# A minibinder for a Flavobacteriaceae receiver domain

The site on this target, a response regulator receiver domain-containing protein from Flavobacteriaceae, mixes leucine, isoleucine and aromatic side chains with lysines, an aspartate and polar loops. A binder has to cover the oily groups without stranding the charged ones away from water. All structures and binding effects described here are computed, and none has been measured.

Target sequence: MTKKSNLISRIILVDDDEDDRDLFAEAFQSLNLKSDFVQFKNGQELLDYIKEIDHSIATLVFLDLNMPIISGMEVLKQLRKTLNINDVFITIYSTSSSQKDVENAYNFGANGYLRKPSNFQHLCKLIYKAIDTVTTNRGNEVAKEEFVLK

Starting binder, 77 residues: SPFDFLSEDELKFRFRMRAIEYYIEQGDEEGFNKYVLNEEAFLEKFEEFKKWAEEKGITATTVDEVKKDAREFLESQ

The two are predicted to dock like this:
């Protein structure tokens, strides 16, 4: 008999803002999560990396929208051309609260939407909630009312 | 064990998640820093949670039940 693992083995952060990356990394380290942690400062680095990894390893990407050259929304669309919602989990991680961005992210196949919080404790909470949401919904489409994490 | 359907690591993750929510809801920054971010203190609290659940005769079968049990434990502290 084998107990099902519902946890994420690899977390990827893509964000062009060094301060936001540092704060996220600090929260990740403080939470003593057992997953691997990888950071990229632009969307192209993620696109190159994701081609080379084993997709059977449960992976969750926190993806910033407002990046130069290639936006997070374009990265999401490109990833979903070949990787479905169960191949890699993608949570949008953005300062934007616009309904248009939320709806586009949902329609383009993100697993969740997370507005960047104003404090460290809430960042810790939202990292955990993003993991909980994708592991609870594994194999299923995300209900629209659960898509924006709070 | 009242939570046999989860691995130890998953149970720990779910308990920490509920503790995070609890201390934020209470506005208790000191409790957050002491019991969420300090691994030794967290593990002591987690062991207390498991013992409390055994004494209460809890038999959870879903993650939602674990979350409710964890909240009840934290509120009783």

The binder's first helix lies along the target helix bearing Lys125, Tyr128 and Asp132, while its amino-terminal loop meets the target's own. Each mutant is made from and compared with the incumbent, the best design so far. Replacements are always in the binder, and target residues are identified as such.

## The first helix and its flanks

What does Arg14Leu/Phe32His do to the starting design?

Prediction: It ranks far worse. Arg14 forms a salt bridge with target Asp132 and a hydrogen bond to target Thr135, whereas leucine only grazes the threonine. His32 loses the phenylalanine's contact with target Gln121 and Cys124. The binder also shifts, pulling its Phe13 off target Leu33 and Tyr128. Either replacement could be responsible.

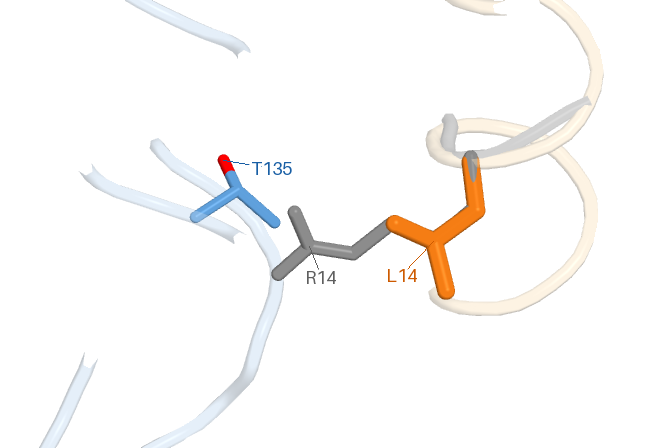
Arg14Leu near target Thr135, with the old binder laid onto the new pose, the old side chain gray, the new one orange and target residues blue. The close-ups each come from a single predicted structure, whose polar contacts are dashed; the text counts only contacts that most of the models share.

How does Glu10Thr/Phe32Leu fare?

Prediction: The modelled interaction gets much weaker. Both replacements shorten side chains that touch the target, Glu10 at its Asn6 and Phe32 at its Gln121 and Cys124. Lost reach is a plausible cause, but the mutant has no reliable placement from which to judge.

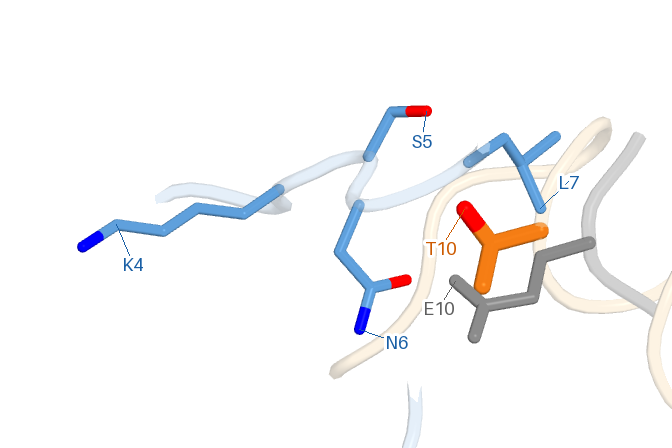
Glu10Thr beside target Lys4, Ser5, Asn6 and Leu7.

What follows from Ile20Met/Ala41Asn?

Prediction: Predicted affinity is higher, and this mutant becomes the incumbent. Met20 keeps the isoleucine's contacts with target Lys125 and Tyr128 and extends to target Leu31 and Cys124, as a longer, unbranched side chain can. Binder Glu21 now meets target Lys125, while binder Phe32 leaves target Cys124. Position 41 stays clear of the target, so methionine is the likelier contributor.

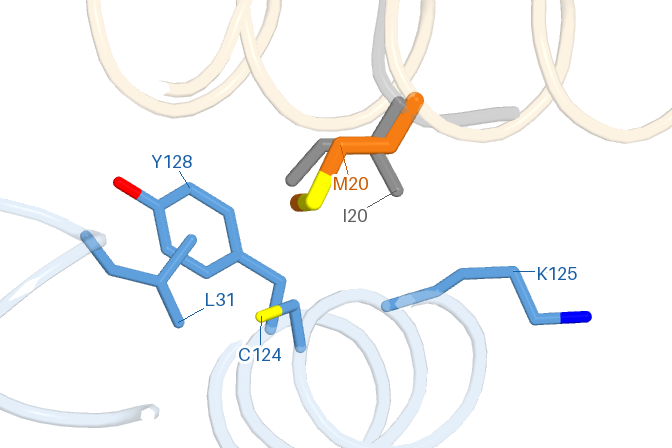
Ile20Met among target Leu31, Cys124, Lys125 and Tyr128.

What happens with Phe5His/Phe13Trp?

Prediction: The pair is predicted to impair binding severely. Phe13 nestles among target Leu7, Leu33, Tyr128, Ile131 and Asp132. Tryptophan adds a hydrogen bond to that aspartate but loses the target's Leu7, and binder Glu10 lets go of the same loop. The larger ring may crowd this junction, although His5 also gives up a faint contact with target Lys3.

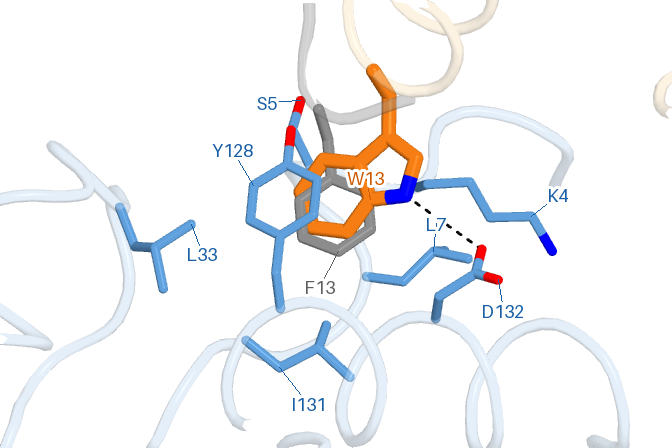
Phe13Trp with target Leu7, Leu33, Tyr128, Ile131 and Asp132.

## The target's loops and the rim of the site

What is the effect of Asp4Glu/Asp9Gln?

Prediction: This mutant ranks better, and both replacements are carried forward. Glu4 preserves a backbone hydrogen bond to target Lys3. Gln9 gives up the salt bridge with target Lys34 but still lies against it and also reaches target Leu7. Exposed salt bridges compete with water, so the trade may be cheap, though neither replacement is tested alone.

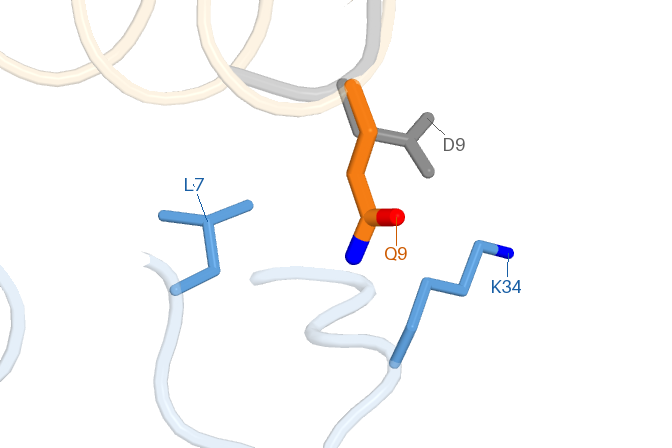
Asp9Gln beside target Leu7 and Lys34.

How does the complex respond to Glu10Met/Glu39Leu?

Prediction: The change is predicted to destabilize it greatly, and no dependable binding arrangement emerges. In the incumbent, Glu10 hydrogen-bonds to the backbone of target Asn6, and Glu39 to target Asn32. Methionine and leucine are poor substitutes as hydrogen-bond partners, which probably matters against these polar loops.

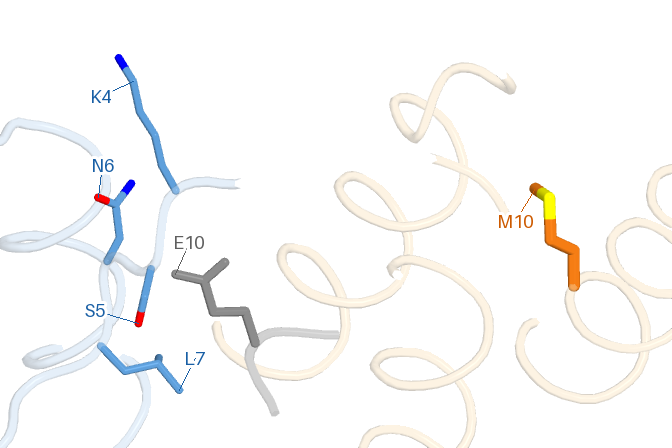
Glu10Met near target Ser5, Asn6 and Leu7, with the mutant laid onto the earlier design's pose.

Where does Glu21Arg/Phe32Trp/Val63Gly stand?

Prediction: It ranks much worse, with its position on the target left uncertain. Arg21 puts positive charge where glutamate touches target Lys125, and Trp32 enlarges the ring beside target Gln121. Gly63 removes a light contact with target Asp132 and may loosen the binder's fourth helix. Any of these could contribute.

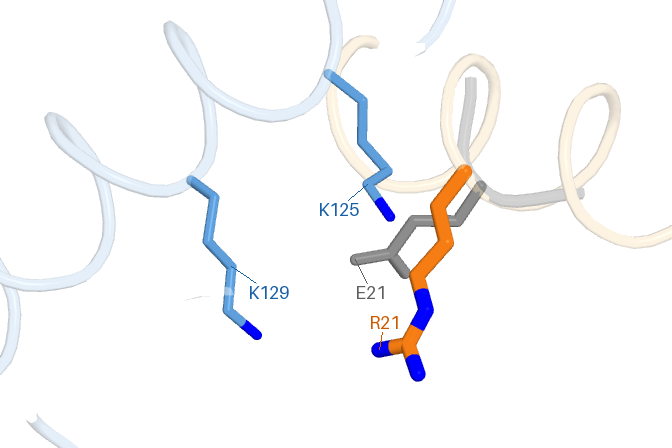
Glu21Arg near target Lys125 and Lys129, with the mutant laid onto the earlier design's pose.

What comes of Glu4Asp/Asn33Glu?

Prediction: Predicted affinity is essentially unchanged, and the incumbent stays. Asp4 lacks the backbone bond to target Lys3, Glu33 lacks the asparagine's fleeting contact with target Gln121, and binder Glu29 leaves that glutamine too. These peripheral contacts appear to count for little here.

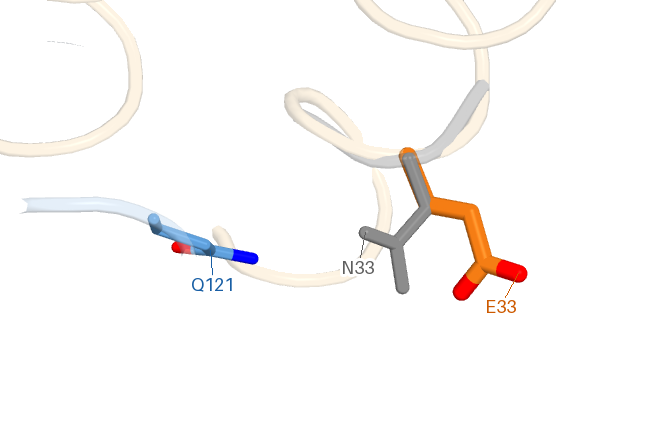
Asn33Glu near target Gln121.

How does Phe32Met/Leu37Tyr compare?

Prediction: Binding is expected to be far weaker. Met32 only brushes target Gln121, where the ring lies firmly against it. Tyr37 skims target Gln121 and Cys124, while leucine skims target Ser30, Phe120 and Cys124. Binder Glu39 also loses target Asn32. New polar bonds from binder Arg14 and Arg18 to target Asp132 apparently cannot make up for this loosened edge.

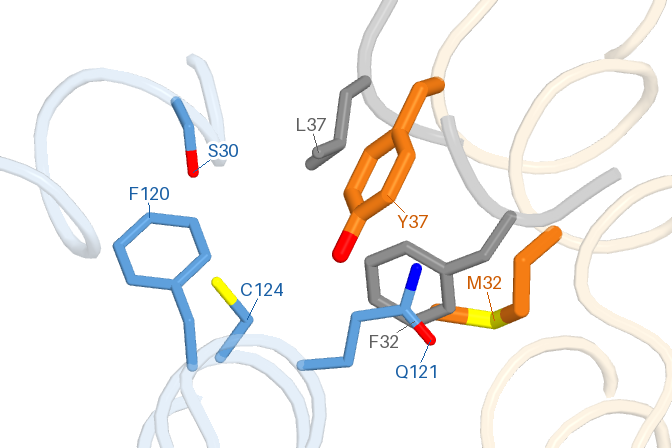
Phe32Met/Leu37Tyr with target Ser30, Phe120, Gln121 and Cys124.

## Along the target helix

What does Arg14Tyr/Lys68Ala bring?

Prediction: The pair is predicted to improve binding and gives a new incumbent. Tyr14 only lightly touches target Asp132 and Thr135, giving up the arginine's salt bridge and hydrogen bond. Position 68 has no lasting contact in either form, and binder Ser7 newly meets target Lys3. The contacts do not explain the gain, but they show that the arginine is dispensable.

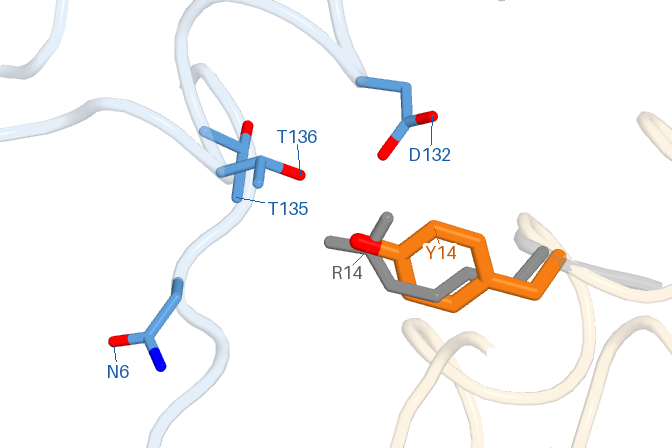
Arg14Tyr with target Asn6, Asp132, Thr135 and Thr136.

What is the result of Met20Trp/Lys67Trp?

Prediction: The modelled interaction becomes far weaker, and the binder finds no convincing placement. A rigid indole may not fit where Met20 threads among target Leu31, Cys124, Lys125 and Tyr128. Trp67 also removes the binder's remaining salt bridge to target Asp132, so bulk and charge cannot be separated.

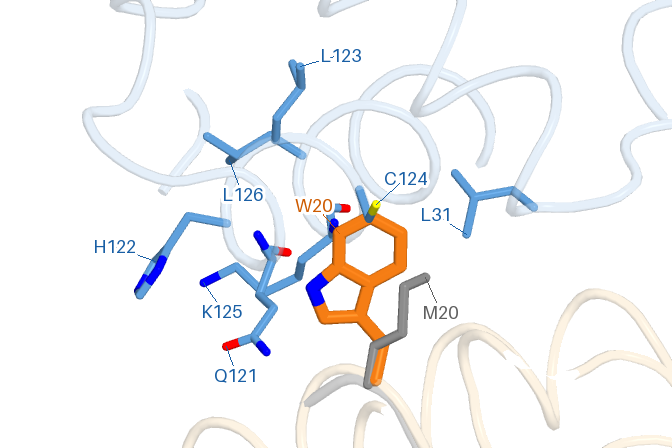
Met20Trp near target Leu31, Cys124 and Lys125, with the mutant laid onto the earlier design's pose.

What does Phe5Tyr/Leu6Met/Met17Leu change?

Prediction: It ranks about level with the incumbent and is not kept. Tyr5 grazes target Lys3 as before, while Met6 loses a backbone bond to it. Leu17 holds target Tyr128 and Asp132 but releases target Lys129, which now pairs with binder Glu21. Binder Arg16 loses target Leu31. Gains and losses may cancel.

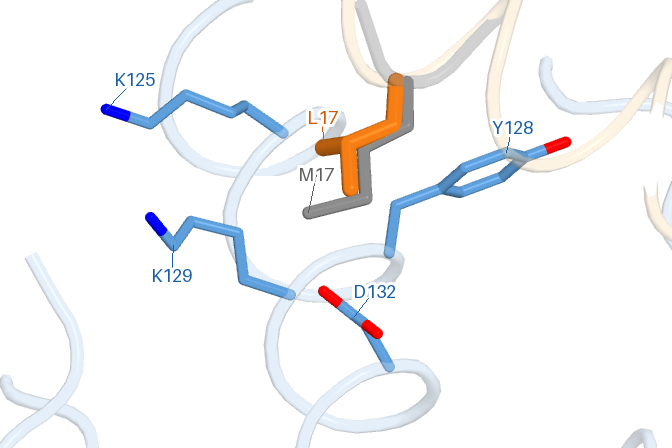
Met17Leu with target Lys125, Tyr128, Lys129 and Asp132.

How does Ser7Thr/Met20Ile turn out?

Prediction: Predicted affinity hardly moves, so the incumbent remains. Ile20 withdraws from target Leu31 and Cys124, while Thr7 adds target Ser5 to its contact with target Lys3. Either the loop compensates or methionine's advantage is modest in this design.

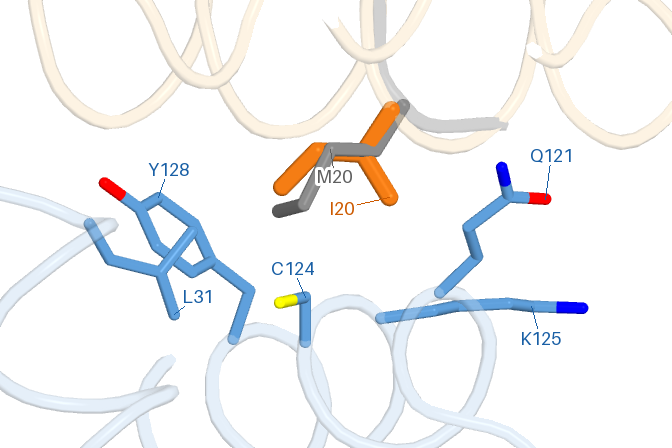
Met20Ile with target Leu31, Cys124, Lys125 and Tyr128.

## The edges and center of the interface

What happens with Asn33Asp/Leu37Lys?

Prediction: This mutant ranks worse. In the current incumbent Asn33 hydrogen-bonds to target Gln121; Asp33 does not, and binder Glu29 also loses that residue. Lys37 keeps the leucine's contact with target Phe120 and adds target Ser30. Since Glu33 is tolerated in an earlier mutant, a charge beside the target's aromatic ring is the more likely problem.

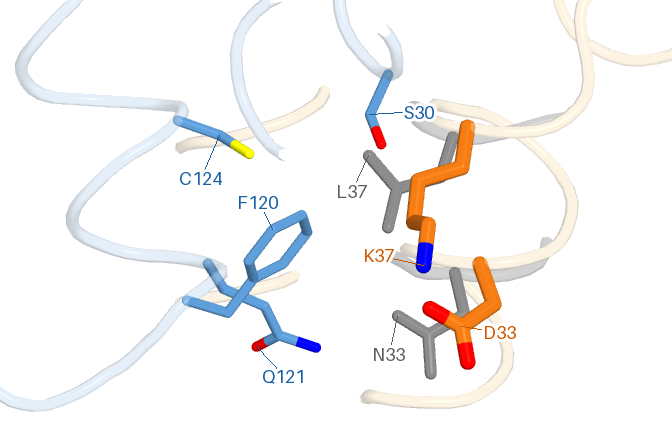
Asn33Asp/Leu37Lys with target Ser30, Phe120, Gln121 and Cys124.

How does Tyr14Gln/Glu39Arg perform?

Prediction: Predicted affinity is much lower. Gln14 turns the tyrosine's loose contact with target Asp132 into a hydrogen bond, but Arg39 loses the glutamate's bond to target Asn32. Binder Glu4 and Ser7 also release target Lys3, and binder Gln9 releases target Leu7. The added bond apparently does not offset the weaker hold on the loops.

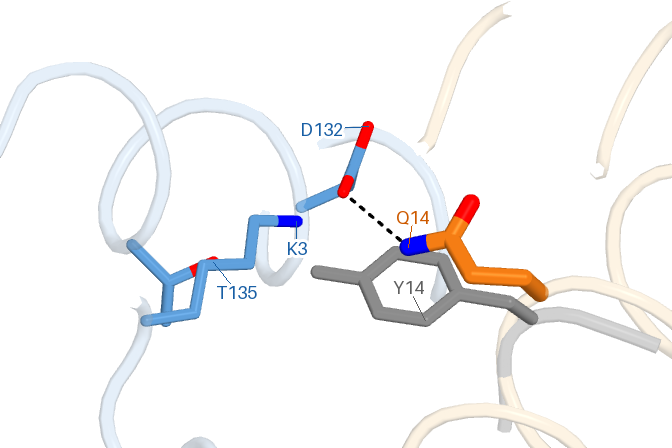
Tyr14Gln with target Lys3, Asp132 and Thr135.

What follows from Ser7Ala/Gln9Asp/Met17Leu?

Prediction: The combination is predicted to stabilize the complex and becomes the incumbent. Ala7 touches target Ser5 as well as Lys3. The restored Asp9 leaves target Leu7, stays against target Lys34 and hydrogen-bonds to target Ser5. With Leu17, target Lys129 again pairs with binder Glu21. That pairing also appears in a mutant with no net gain, so the loop contacts may matter too.

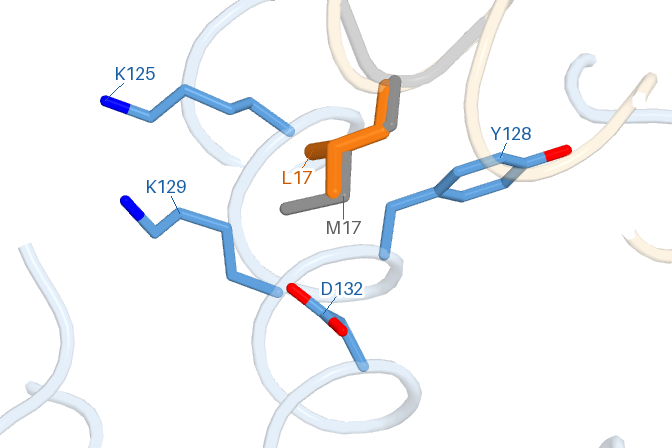
Met17Leu beside target Lys125, Tyr128, Lys129 and Asp132.

What is the effect of Phe13Gln/Leu37Asp?

Prediction: Binding is predicted to suffer greatly, and the modelled arrangement cannot be trusted. Gln13 puts a polar amide where the ring covers target Leu7, Leu33, Tyr128 and Ile131. Asp37 puts a charge where leucine meets target Phe120. Both probably sacrifice the benefit of shielding oily surface from water.

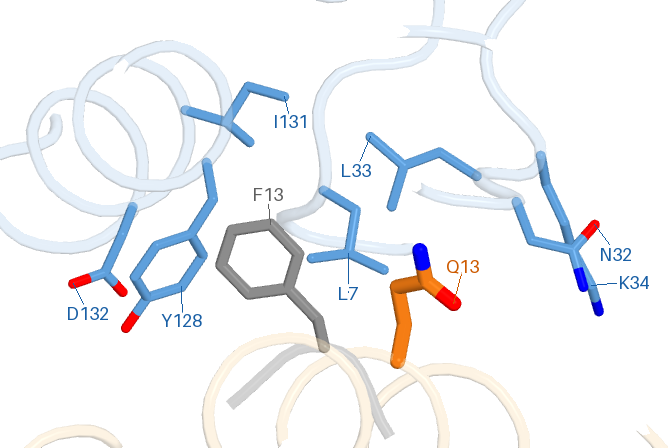
Phe13Gln with target Leu7, Leu33, Tyr128, Ile131 and Asp132.

How does Glu10Ala/Met20Asn compare?

Prediction: It ranks far worse. Ala10 keeps target Ser5 but loses target Leu7 and the bond to the backbone of target Asn6. Asn20 hydrogen-bonds to the backbone of target Lys125 yet abandons target Leu31, Cys124 and Tyr128. The salt bridge from binder Glu21 also disappears. Both side chains seem too short, despite new backbone bonds from the binder's loop to target Lys4.

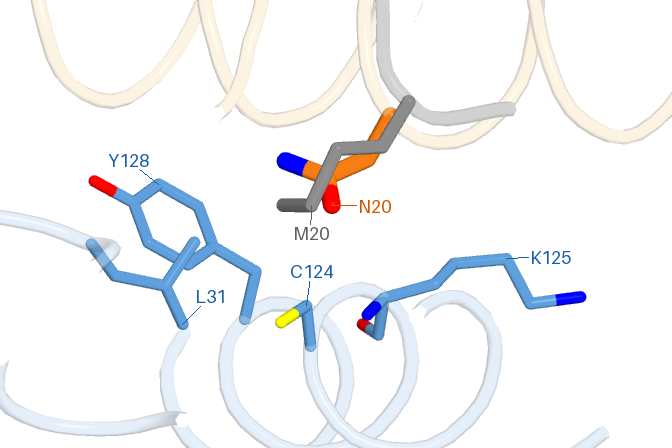
Met20Asn with target Leu31, Cys124, Lys125 and Tyr128.

What comes of Asp9Pro/Tyr14Gln/Glu21His?

Prediction: The modelled interaction gets much weaker, with no well-defined complex. Pro9 cannot make the aspartate's side-chain bond to target Ser5 and may distort the helix. Gln14 removes the ring near target Asp132, and His21 removes the negative charge paired with target Lys129. Their separate costs are unknown.

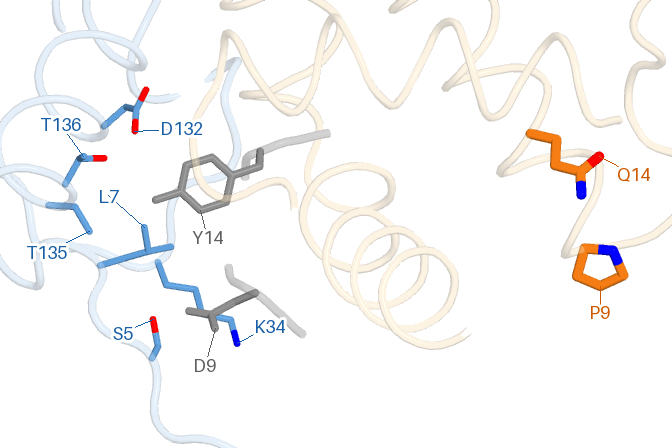
Asp9Pro/Tyr14Gln near target Ser5, Lys34, Asp132 and Thr135, with the mutant laid onto the earlier design's pose.

## What this target wants from a binder

The best design overall carries Asp4Glu/Ser7Ala/Arg14Tyr/Met17Leu/Ile20Met/Ala41Asn/Lys68Ala. It ranks far better than the start, and its interface is predicted with confidence.

Final binder: SPFEFLAEDELKFYFRLRAMEYYIEQGDEEGFNKYVLNEENFLEKFEEFKKWAEEKGITATTVDEVKADAREFLESQ

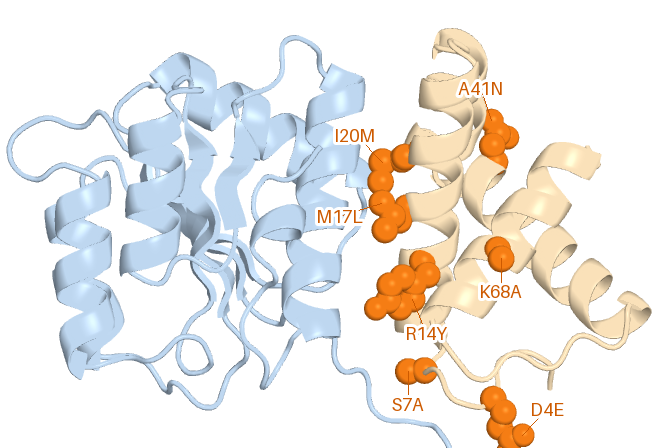
The final complex, with the target pale blue, the binder pale orange and side chains that differ from the start as orange spheres.

The predictions favor a largely nonpolar stripe on the binder's first helix. Phe13 covers target Leu7, Leu33, Tyr128 and Ile131. Leucine or methionine at 17 and methionine or isoleucine at 20 flank target Tyr128, to which binder Arg16 hydrogen-bonds, and Ile24 continues the stripe toward target His122. At one edge, the predictions favor Phe32 against target Gln121 and Leu37 against target Phe120.

Around this stripe, they favor polar side chains with matching partners: Glu10 for the backbone of target Asn6, Glu21 for target Lys129, Glu39 for target Asn32 and Lys67 for target Asp132. Position 14 does well with tyrosine, position 9 accepts aspartate or glutamine, and the amino-terminal loop tolerates several conservative replacements.

The predictions argue against tryptophan or short polar side chains at 13 and 20, charge at 37, and loss of Phe32 or the glutamates at 10, 21 and 39. Because replacements come in groups, each warning is an inference. Repeatedly, though, a new hydrogen bond fails to rescue a mutant that gives up established contacts.